The target is a cupin domain-containing protein from Streptomycetaceae.

Target sequence: MPVVQTITLAPGDDTGWHFHPGRVDVVVLSGTLTRTLHDGRIEVSHAGDSLVELGGPAYIHVGHNRGTVPVVLVATYEAPEGCPLAVPVTEPEWIRSGAERCED

Starting minibinder sequence: MITEEEYIADVAAFLSWLSRLKRLLRQLRRASKSGNRAKARRIRRQIATTLFYLRWALKFMKAYIKQQKKKKKKR

Predicted complex (target, then binder):
């Protein structure tokens, strides 16, 4: 049974790096959400946008509110039974070092 | 429902973290032999983090396999 939560990020706040054990569908109700993804890409989502966060530890990410108004999100979680909705992690060293981005 | 895309990405990440673990073990051996205690401690933390990701990747693989078995059994 999916869990639905409303999340509010104050200006300057972030979610911390994390992954979800299951897929999450997100709708941005207000504000602008800036996310850094597992591969270092930046995605910006505005009020009215929807997005999907894939499940599993390969898909770590962090969300920031870099704006001046609150970001309000509605998230629908499909976490496997017995798993948390999110698993916090530290910023990956391989993203910072760039060593894991070699062609092989 | 775990998708095949998610499963493939999870397995690919597992293999990458396993390679990282092998490199870290070599680096730890070298740091320990040279007596560089600060470096050895940093490497041990990196190994712990890598093992954390390996454990979650394996858990996710098992969940997908279990899901696929239930689909076949319902047929």
């Amino acid at each position: 049974m999916p869990v639905v939560q409303t999340i509010t990020l104050a200006p300057g706040d972030d979610t911390g790096w994390h992954f979800h054990p299951g897929r999450v569908d997100v709708v941005v109700l207000s504000g602008t959400l800036t996310r850094t993804l597992h591969d270092g890409r930046i995605e910006v989502s505005h009020a009215g946008d929807s997005l999907v966060e894939l499940g599993g530890p390969a898909y770590i990410h962090v969300g920031h509110n870099r704006g001046t108004v609150p970001v309000v999100l509605v998230a629908t979680y499909e976490a496997p039974e017995g798993c948390p909705l999110a698993v916090p992690v530290t910023e990956p060293e391989w993203i910072r070092s760039g060593a894991e981005r070699c062609e092989d | 429902m775990i998708t095949e895309e998610e499963y493939i990405a999870d397995v690919a990440a597992f293999l990458s973290w396993l390679s990282r673990l092998k490199r870290l073990l070599r680096q730890l051996r070298r740091a320990s032999k040279s007596g560089n205690r600060a470096k050895a401690r940093r490497i041990r933390r990196q190994i712990a983090t890598t093992l954390f990701y390996l454990r979650w990747a394996l858990k996710f693989m098992k969940a997908y396999i279990k899901q696929q078995k239930k689909k076949k059994k319902k047929r």

Every structure here is predicted, and every effect on binding is judged from the scores of those modelled interfaces rather than measured.

What happens when we change the binder's Asp10 to Asn, in the first helix? The design ranks better. Asp10 only grazes the target's Pro57, whereas Asn10 hydrogen-bonds to the backbone of Gly55 and Ala58 and rests against Gly56. An amide can donate hydrogen bonds that a carboxylate cannot, which probably suits the exposed backbone of this loop. Although the binder's Phe60 loses touch with Pro57, this becomes the best design so far.

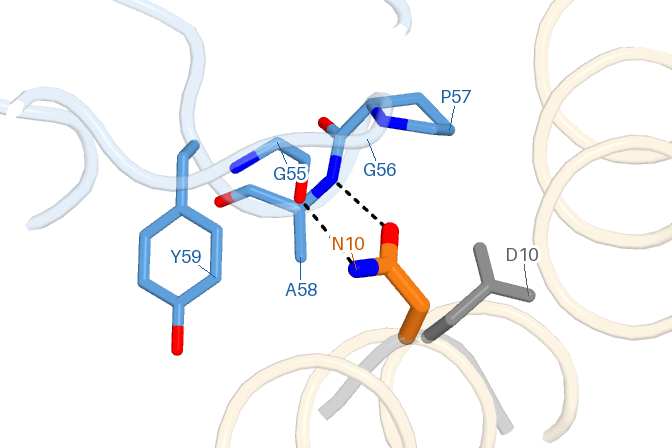
Asp10 to Asn beside the target's Gly55 to Tyr59, with the old side chain in gray, the new one in orange and target residues in blue. Only one of the repeated predictions is pictured each time, with dashes for its possible hydrogen bonds; some don't hold up in repeat predictions, and the text doesn't count them.

Further along that helix, what does Leu24 to Lys do? The swap is predicted to be tolerated, with no real change in rank. Leu24 has no lasting contact with the target, while the lysine reaches the backbone of the target's Asp104. A hydrogen bond from a flexible side chain to the very end of a chain may be worth little, and the swap is not kept.

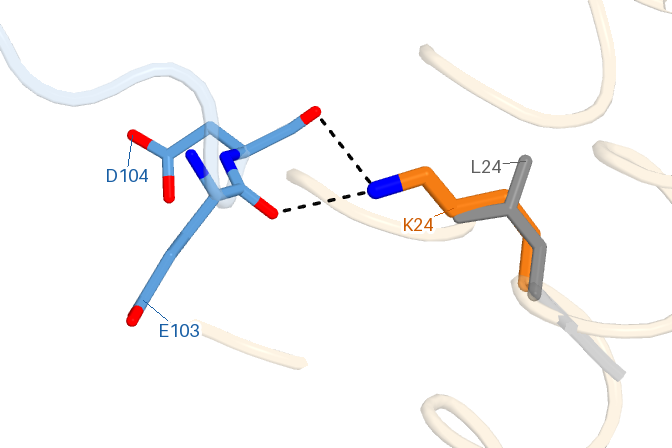
Leu24 to Lys, shown with the target's Glu103 and Asp104.

What if Leu24 to Lys comes together with Tyr53 to Leu, in the second helix? Computed binding goes up. Tyr53 lies against the target's Val89, but Leu53 nestles among Ile60, Val89 and Trp94. The binder's Arg20 and Thr49 now also meet Trp94, and its Gln46 meets Glu93, which Lys24 only brushes.

Since Lys24 made no difference alone, the leucine is the likelier cause. A compact, nonpolar side chain may fit this hydrophobic patch better and let its neighbors draw closer. Both swaps join Asn10 in the best design so far.

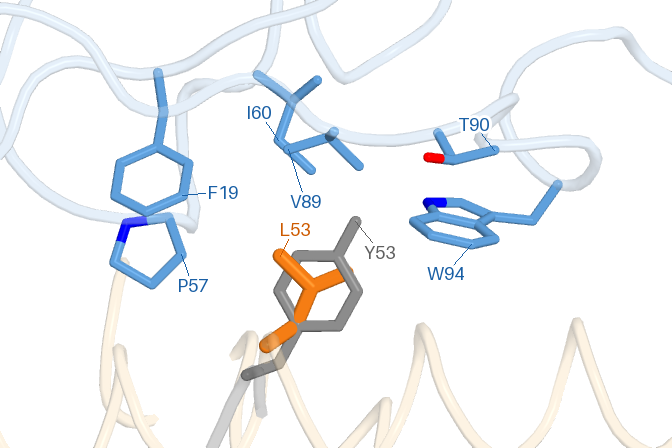
Tyr53 to Leu among the target's Phe19, Pro57, Ile60, Val89, Thr90 and Trp94.

How does Ser16 to Phe fare, in the first helix? It is inferior by the score. The serine makes no regular contact, and the new ring leans on the target's Trp94, but the binder's Thr49 loses its contact with that same residue. The ring may disturb the packing around the tryptophan, so an added hydrophobic contact need not be a gain. Ser16 stays.

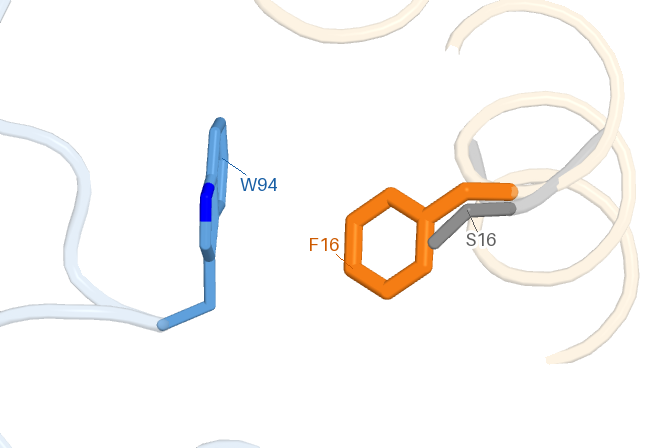
Ser16 to Phe next to the target's Trp94.

One turn on, what comes of changing Arg20 to Gln? Predicted binding is weaker. The arginine forms salt bridges with the target's Glu93 and Glu100 and lies along Trp94, while the shorter, neutral glutamine only just reaches Glu93. The binder's Leu53 also parts from Val89 and Trp94, and Thr49 from Trp94. Arginine's charge and length seem to hold this region together, and it is retained.

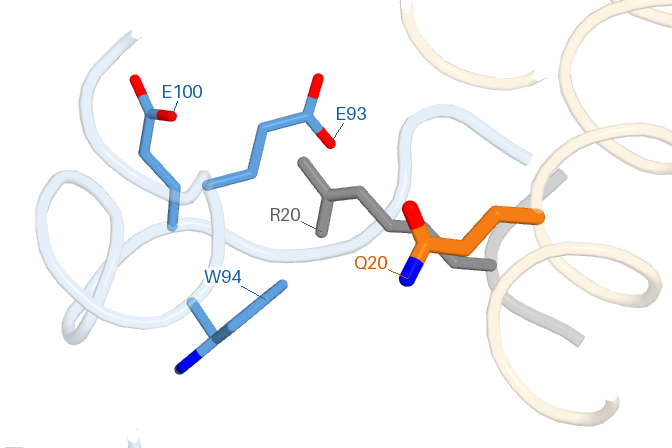
Arg20 to Gln with the target's Glu93, Trp94 and Glu100.

Suppose we swap a residue in each helix, Trp17 to Phe and Thr49 to Asp? The design ranks about the same. Phe17 keeps the tryptophan's contact with the target's Pro57 and adds Trp94, while Asp49 trades Trp94 for a hydrogen bond to Thr90. The binder's Arg20 lies closer against Glu93, but its Leu53 loses Val89 and Trp94. Gains and losses may cancel, and neither swap is adopted.

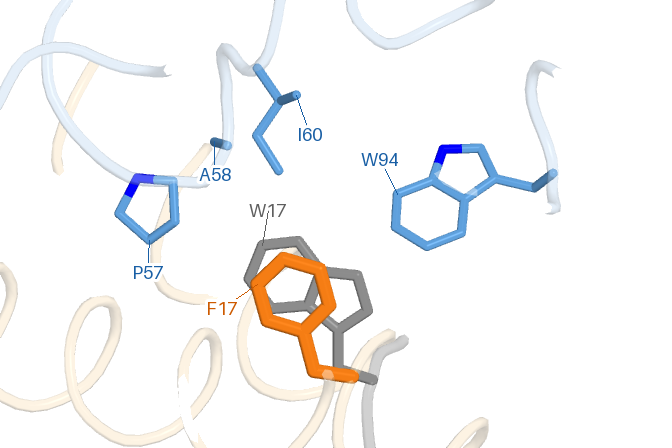
Trp17 to Phe beside the target's Pro57, Ala58, Ile60 and Trp94.

And if Trp17 to Phe is paired with Val11 to Ala? Computed binding holds roughly level. Neither valine nor alanine at 11 engages the target, and Phe17 sits on the target's Pro57 as the tryptophan does, suggesting that a smaller ring can cover the proline. The binder's Thr49 slips off Trp94 with no evident cost. The best design so far is unchanged.

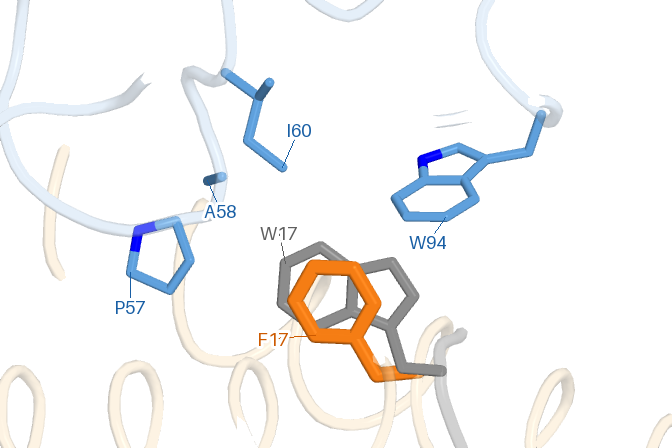
Trp17 to Phe with the target's Pro57, Ala58, Ile60 and Trp94.

What about Val11 to Ala with Leu28 to Phe? The pair is predicted to be tolerated, without an advantage. Both positions are in the first helix, and neither holds a contact with the target before or after. Changes of size here seem to go unnoticed by the interface, and we keep neither.

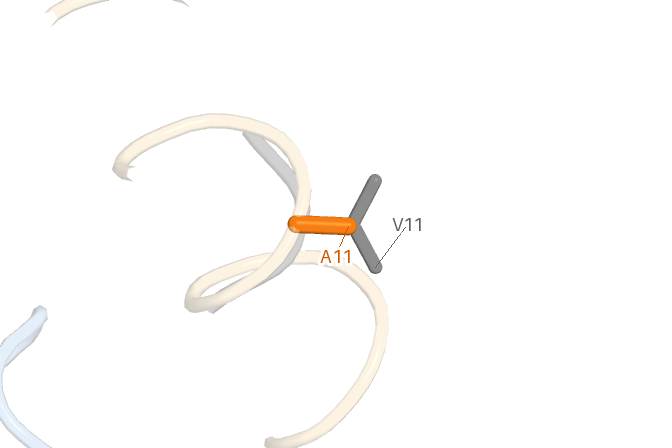
Val11 to Ala, with no target residue near enough to draw.

How does the complex respond to Glu6 to Phe together with Leu53 to Trp? The design ranks far worse and is discarded. Glu6 normally rests on the target's Leu54 and hydrogen-bonds to the Gly55 backbone, while Leu53 fits among Ile60, Val89 and Trp94. The variant cannot be placed reliably, so its contacts are unknown. Phenylalanine's side chain cannot make that hydrogen bond, and tryptophan may be too large for the leucine's space, but we cannot separate the two.

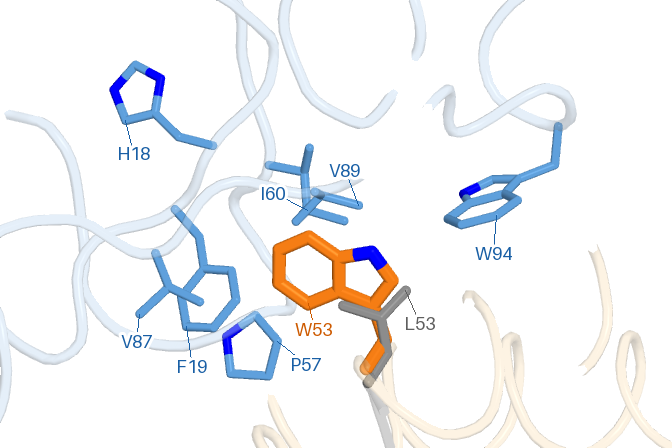
Leu53 to Trp, laid onto the earlier design's pose, with target residues including Phe19, Pro57, Ile60, Val89 and Trp94.

What follows from changing the binder's Arg23 to Leu and its Lys59 to Glu? Computed binding goes down. Arg23 skims the target's Glu100 and Lys59 skims Cys83; neither replacement keeps a contact, and Thr49 loses Trp94. Such light contacts hardly explain the drop. Making the binder more negative may be unhelpful against an acidic target, though either swap could be responsible, and both are dropped.

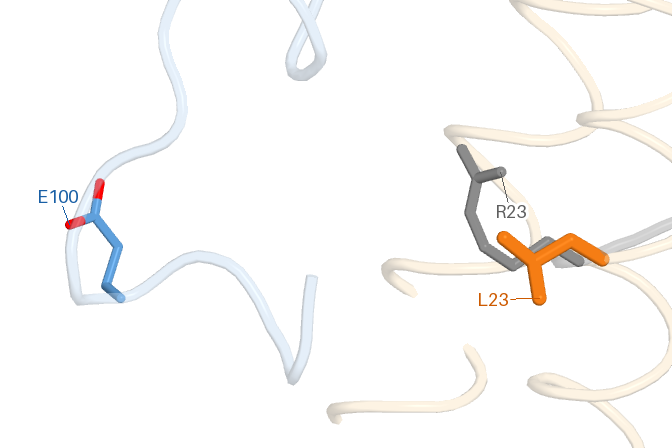
Arg23 to Leu near the target's Glu100.

What do Thr49 to Arg and Ala57 to Arg do in the second helix? They are predicted to be severely damaging. Thr49 touches the target's Trp94, and the binder's Ala57 sits just within reach of the target's Pro57. With both arginines, the model finds no dependable arrangement of the complex. Long, charged side chains may not fit where small ones face nonpolar rings, although we cannot tell which matters more. The original residues stay.

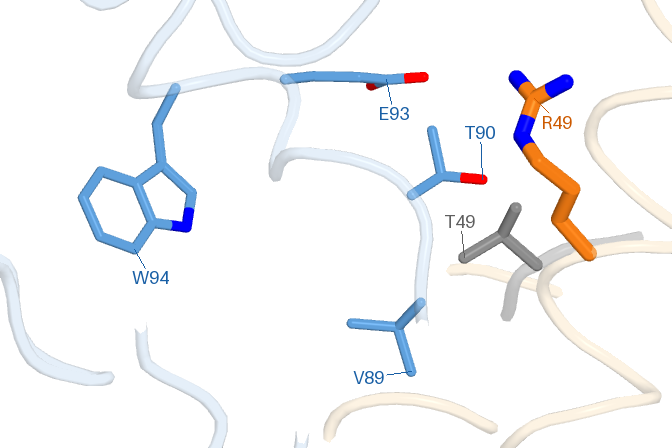
Thr49 to Arg beside the target's Val89, Thr90, Glu93 and Trp94.

Does it matter if we change the binder's Arg23 to Glu? The rank hardly moves, and the swap is not kept. The faint contact with the target's Glu100 disappears, as does the one between the binder's Thr49 and Trp94. If even charge reversal is tolerated, this arginine probably contributes little. That casts some suspicion on Lys59 to Glu in the earlier pair, though leucine at 23 is not tested alone.

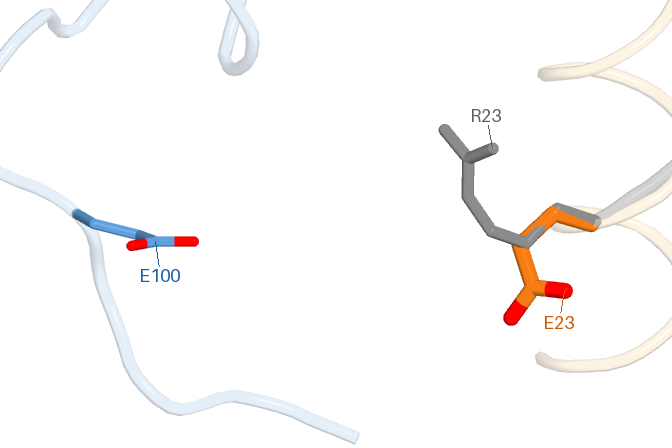
Arg23 to Glu near the target's Glu100.

Where do Glu6 to Gln and Phe52 to Gly leave us? Predicted binding is much weaker, and the pair is rejected. Gln6 preserves the contacts with the target's Leu54 and Gly55 and adds Tyr59. Gly52, however, has no side chain to replace the ring against Val87, and the binder's Leu53 loses Ile60 and Val89 while Thr49 loses Trp94. Glycine also tends to destabilize helices, making it the more plausible cause, although neither swap is isolated.

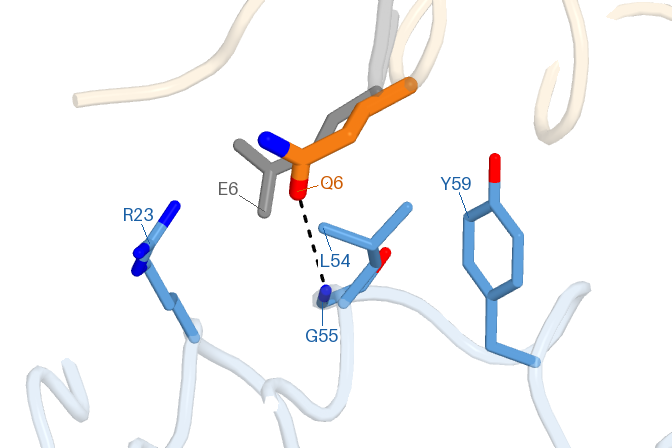
Glu6 to Gln with the target's Arg23, Leu54, Gly55 and Tyr59.

What should we expect from Asn10 to Phe with Leu53 to Phe? This design is far inferior by the score and is set aside. No trustworthy pose emerges, so we can only reason from the old contacts. A phenyl ring cannot reproduce Asn10's hydrogen bonds to the target's Gly55 and Ala58, and another may crowd Leu53's site among Ile60, Val89 and Trp94. Either change could be enough.

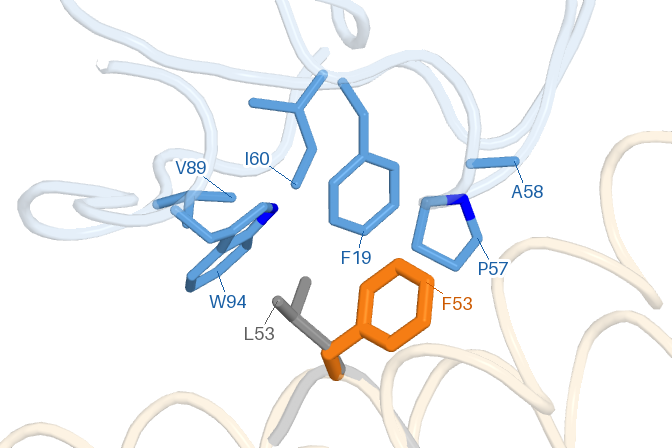
Leu53 to Phe, laid onto the earlier design's pose, amid the target's Phe19, Pro57, Ala58, Ile60, Val89 and Trp94.

What does Val11 to Ala do by itself? Computed binding is essentially unchanged. Neither side chain engages the target, which agrees with both paired designs containing this swap. Sitting next to an interface residue such as Asn10 need not make a position important, since successive side chains in a helix point in different directions. Val11 remains.

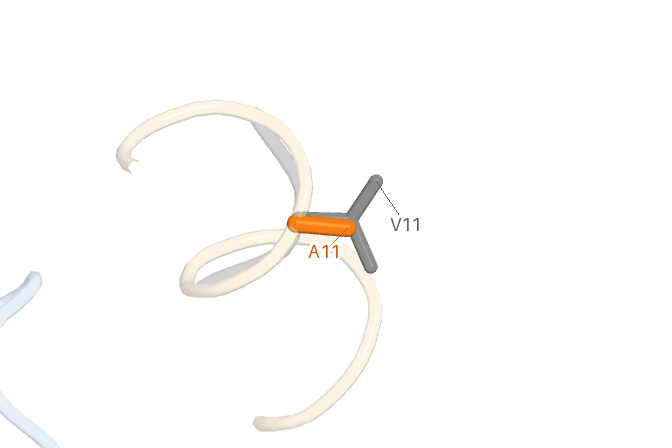
Val11 to Ala, with no target residue within drawing distance.

Near the binder's C-terminus, what is the effect of Lys74 to Asn? It is predicted to be tolerated, with no gain, so the lysine stays. Neither residue has a lasting target contact. The binder's Thr49 nevertheless loses Trp94 again, and a contact that vanishes after so distant a swap, without changing the rank, is probably marginal.

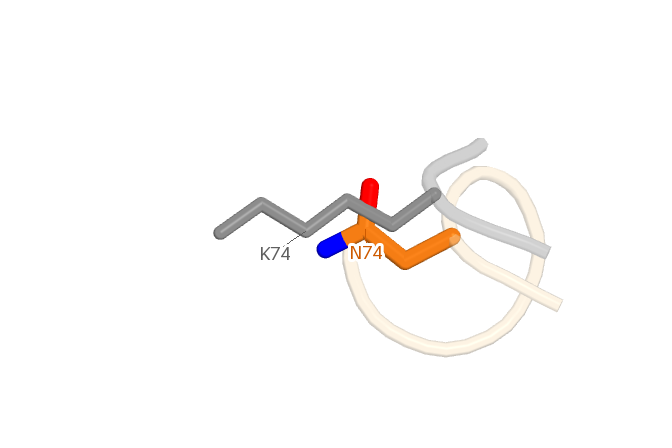
Lys74 to Asn, with no target residue close enough to show.

How do the neighboring swaps Phe52 to Ile and Leu53 to Ile turn out? The design ranks worse. Ile52 fails to keep the ring's contact with the target's Val87. Ile53 retains Ile60 and Val89 but exchanges Trp94 for Pro57, while the binder's Trp17 loses Pro57 and its Thr49 loses Trp94. Both positions are still hydrophobic, so reach and branching seem to matter too. Neither swap is carried forward.

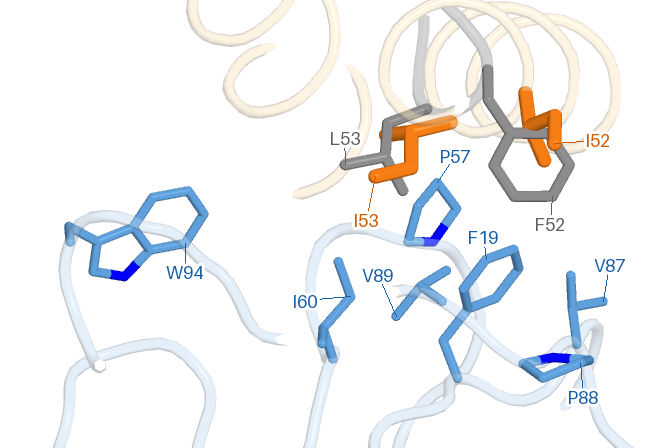
Leu53 to Ile and Phe52 to Ile, with target residues including Pro57, Ile60, Val87, Val89 and Trp94.

And when Phe52 to Ile is combined with Lys24 to Tyr? Computed binding falls, and the pair is not kept. Tyr24 brushes the target's Glu93, as the lysine does, and also Trp94, while Ile52 again misses Val87. The binder's Arg42 takes over the salt bridge to Glu93 from Arg20, and Trp17 gains Ala58, but Leu53 loses Ile60 and Thr49 loses Trp94. The recurring loss at Val87 points toward position 52, without proving it responsible.

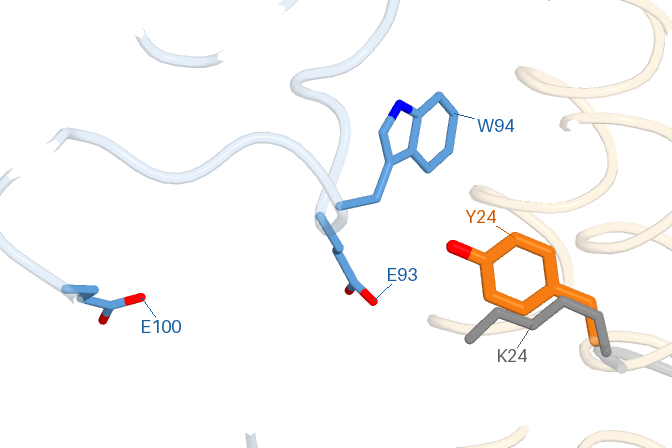
Lys24 to Tyr near the target's Glu93, Trp94 and Glu100.

What does Trp17 to Phe do on its own? Predicted binding stays about the same. The smaller ring keeps the target's Pro57 and also reaches Trp94, yet the extra contact earns no better rank. Either aromatic residue appears to serve here, and the tryptophan stays.

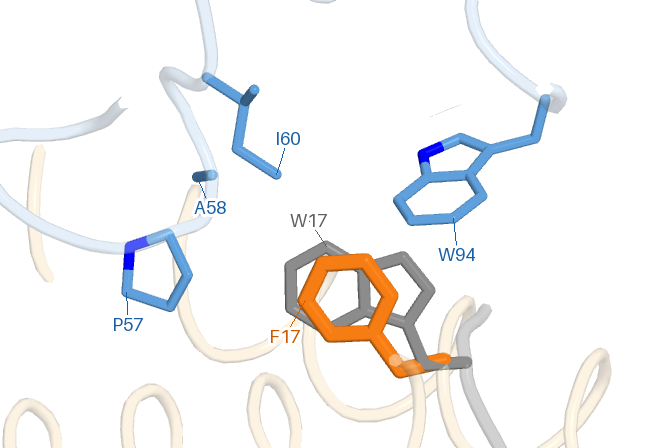
Trp17 to Phe alongside the target's Pro57, Ala58, Ile60 and Trp94.

The best design overall therefore carries Asp10 to Asn, Leu24 to Lys and Tyr53 to Leu. It ranks far better than the starting design, and its interface is predicted with confidence.

Final sequence: MITEEEYIANVAAFLSWLSRLKRKLRQLRRASKSGNRAKARRIRRQIATTLFLLRWALKFMKAYIKQQKKKKKKR

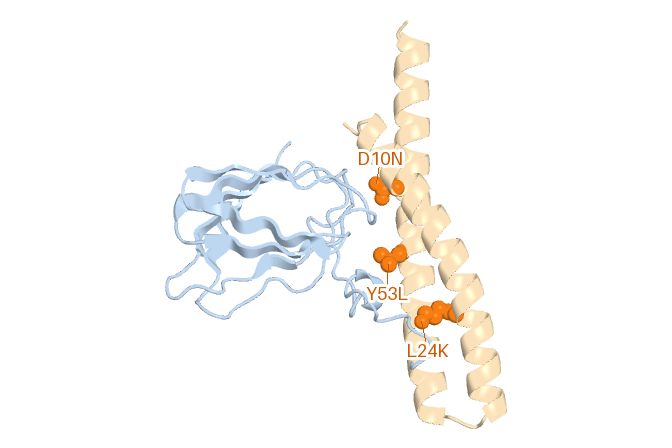
The whole final complex, with the target in pale blue, the binder in pale orange and the side chains that differ from the start as orange spheres.

So what does this target want from a binder? Along its loop from Leu54 to Tyr59, the predictions favor hydrogen bonds to the backbone, made by Glu6 and by a neutral amide at binder position 10. Beside these, the binder's Ala9 and Ala13 fit against Tyr59 and Ala58, and an aromatic ring at 17, Trp or Phe, covers Pro57. At 20 the predictions favor arginine, which spans the target's Glu93 and Glu100 while lying against Trp94.

On the second helix, they favor a leucine at 53 for the patch formed by the target's Ile60, Val89 and Trp94, and a phenylalanine at 52 to reach Val87. The binder's Trp56 lies among Phe19, Pro21, Pro57, Pro84 and Val87, and its Phe60 covers Gly55 and Gly56, although neither is varied here. Binder positions 11, 23, 24, 28 and 74 appear more forgiving.

The predictions disfavor phenylalanine at binder position 16 and glutamine at 20. With less certainty, because the swaps come in pairs, they also disfavor rings at 6, 10 and 53, smaller residues at 52, arginines at 49 and 57, and glutamate at 59. Overall, they reward side chains that match the shape and chemistry of their site, and an extra contact alone is often not enough.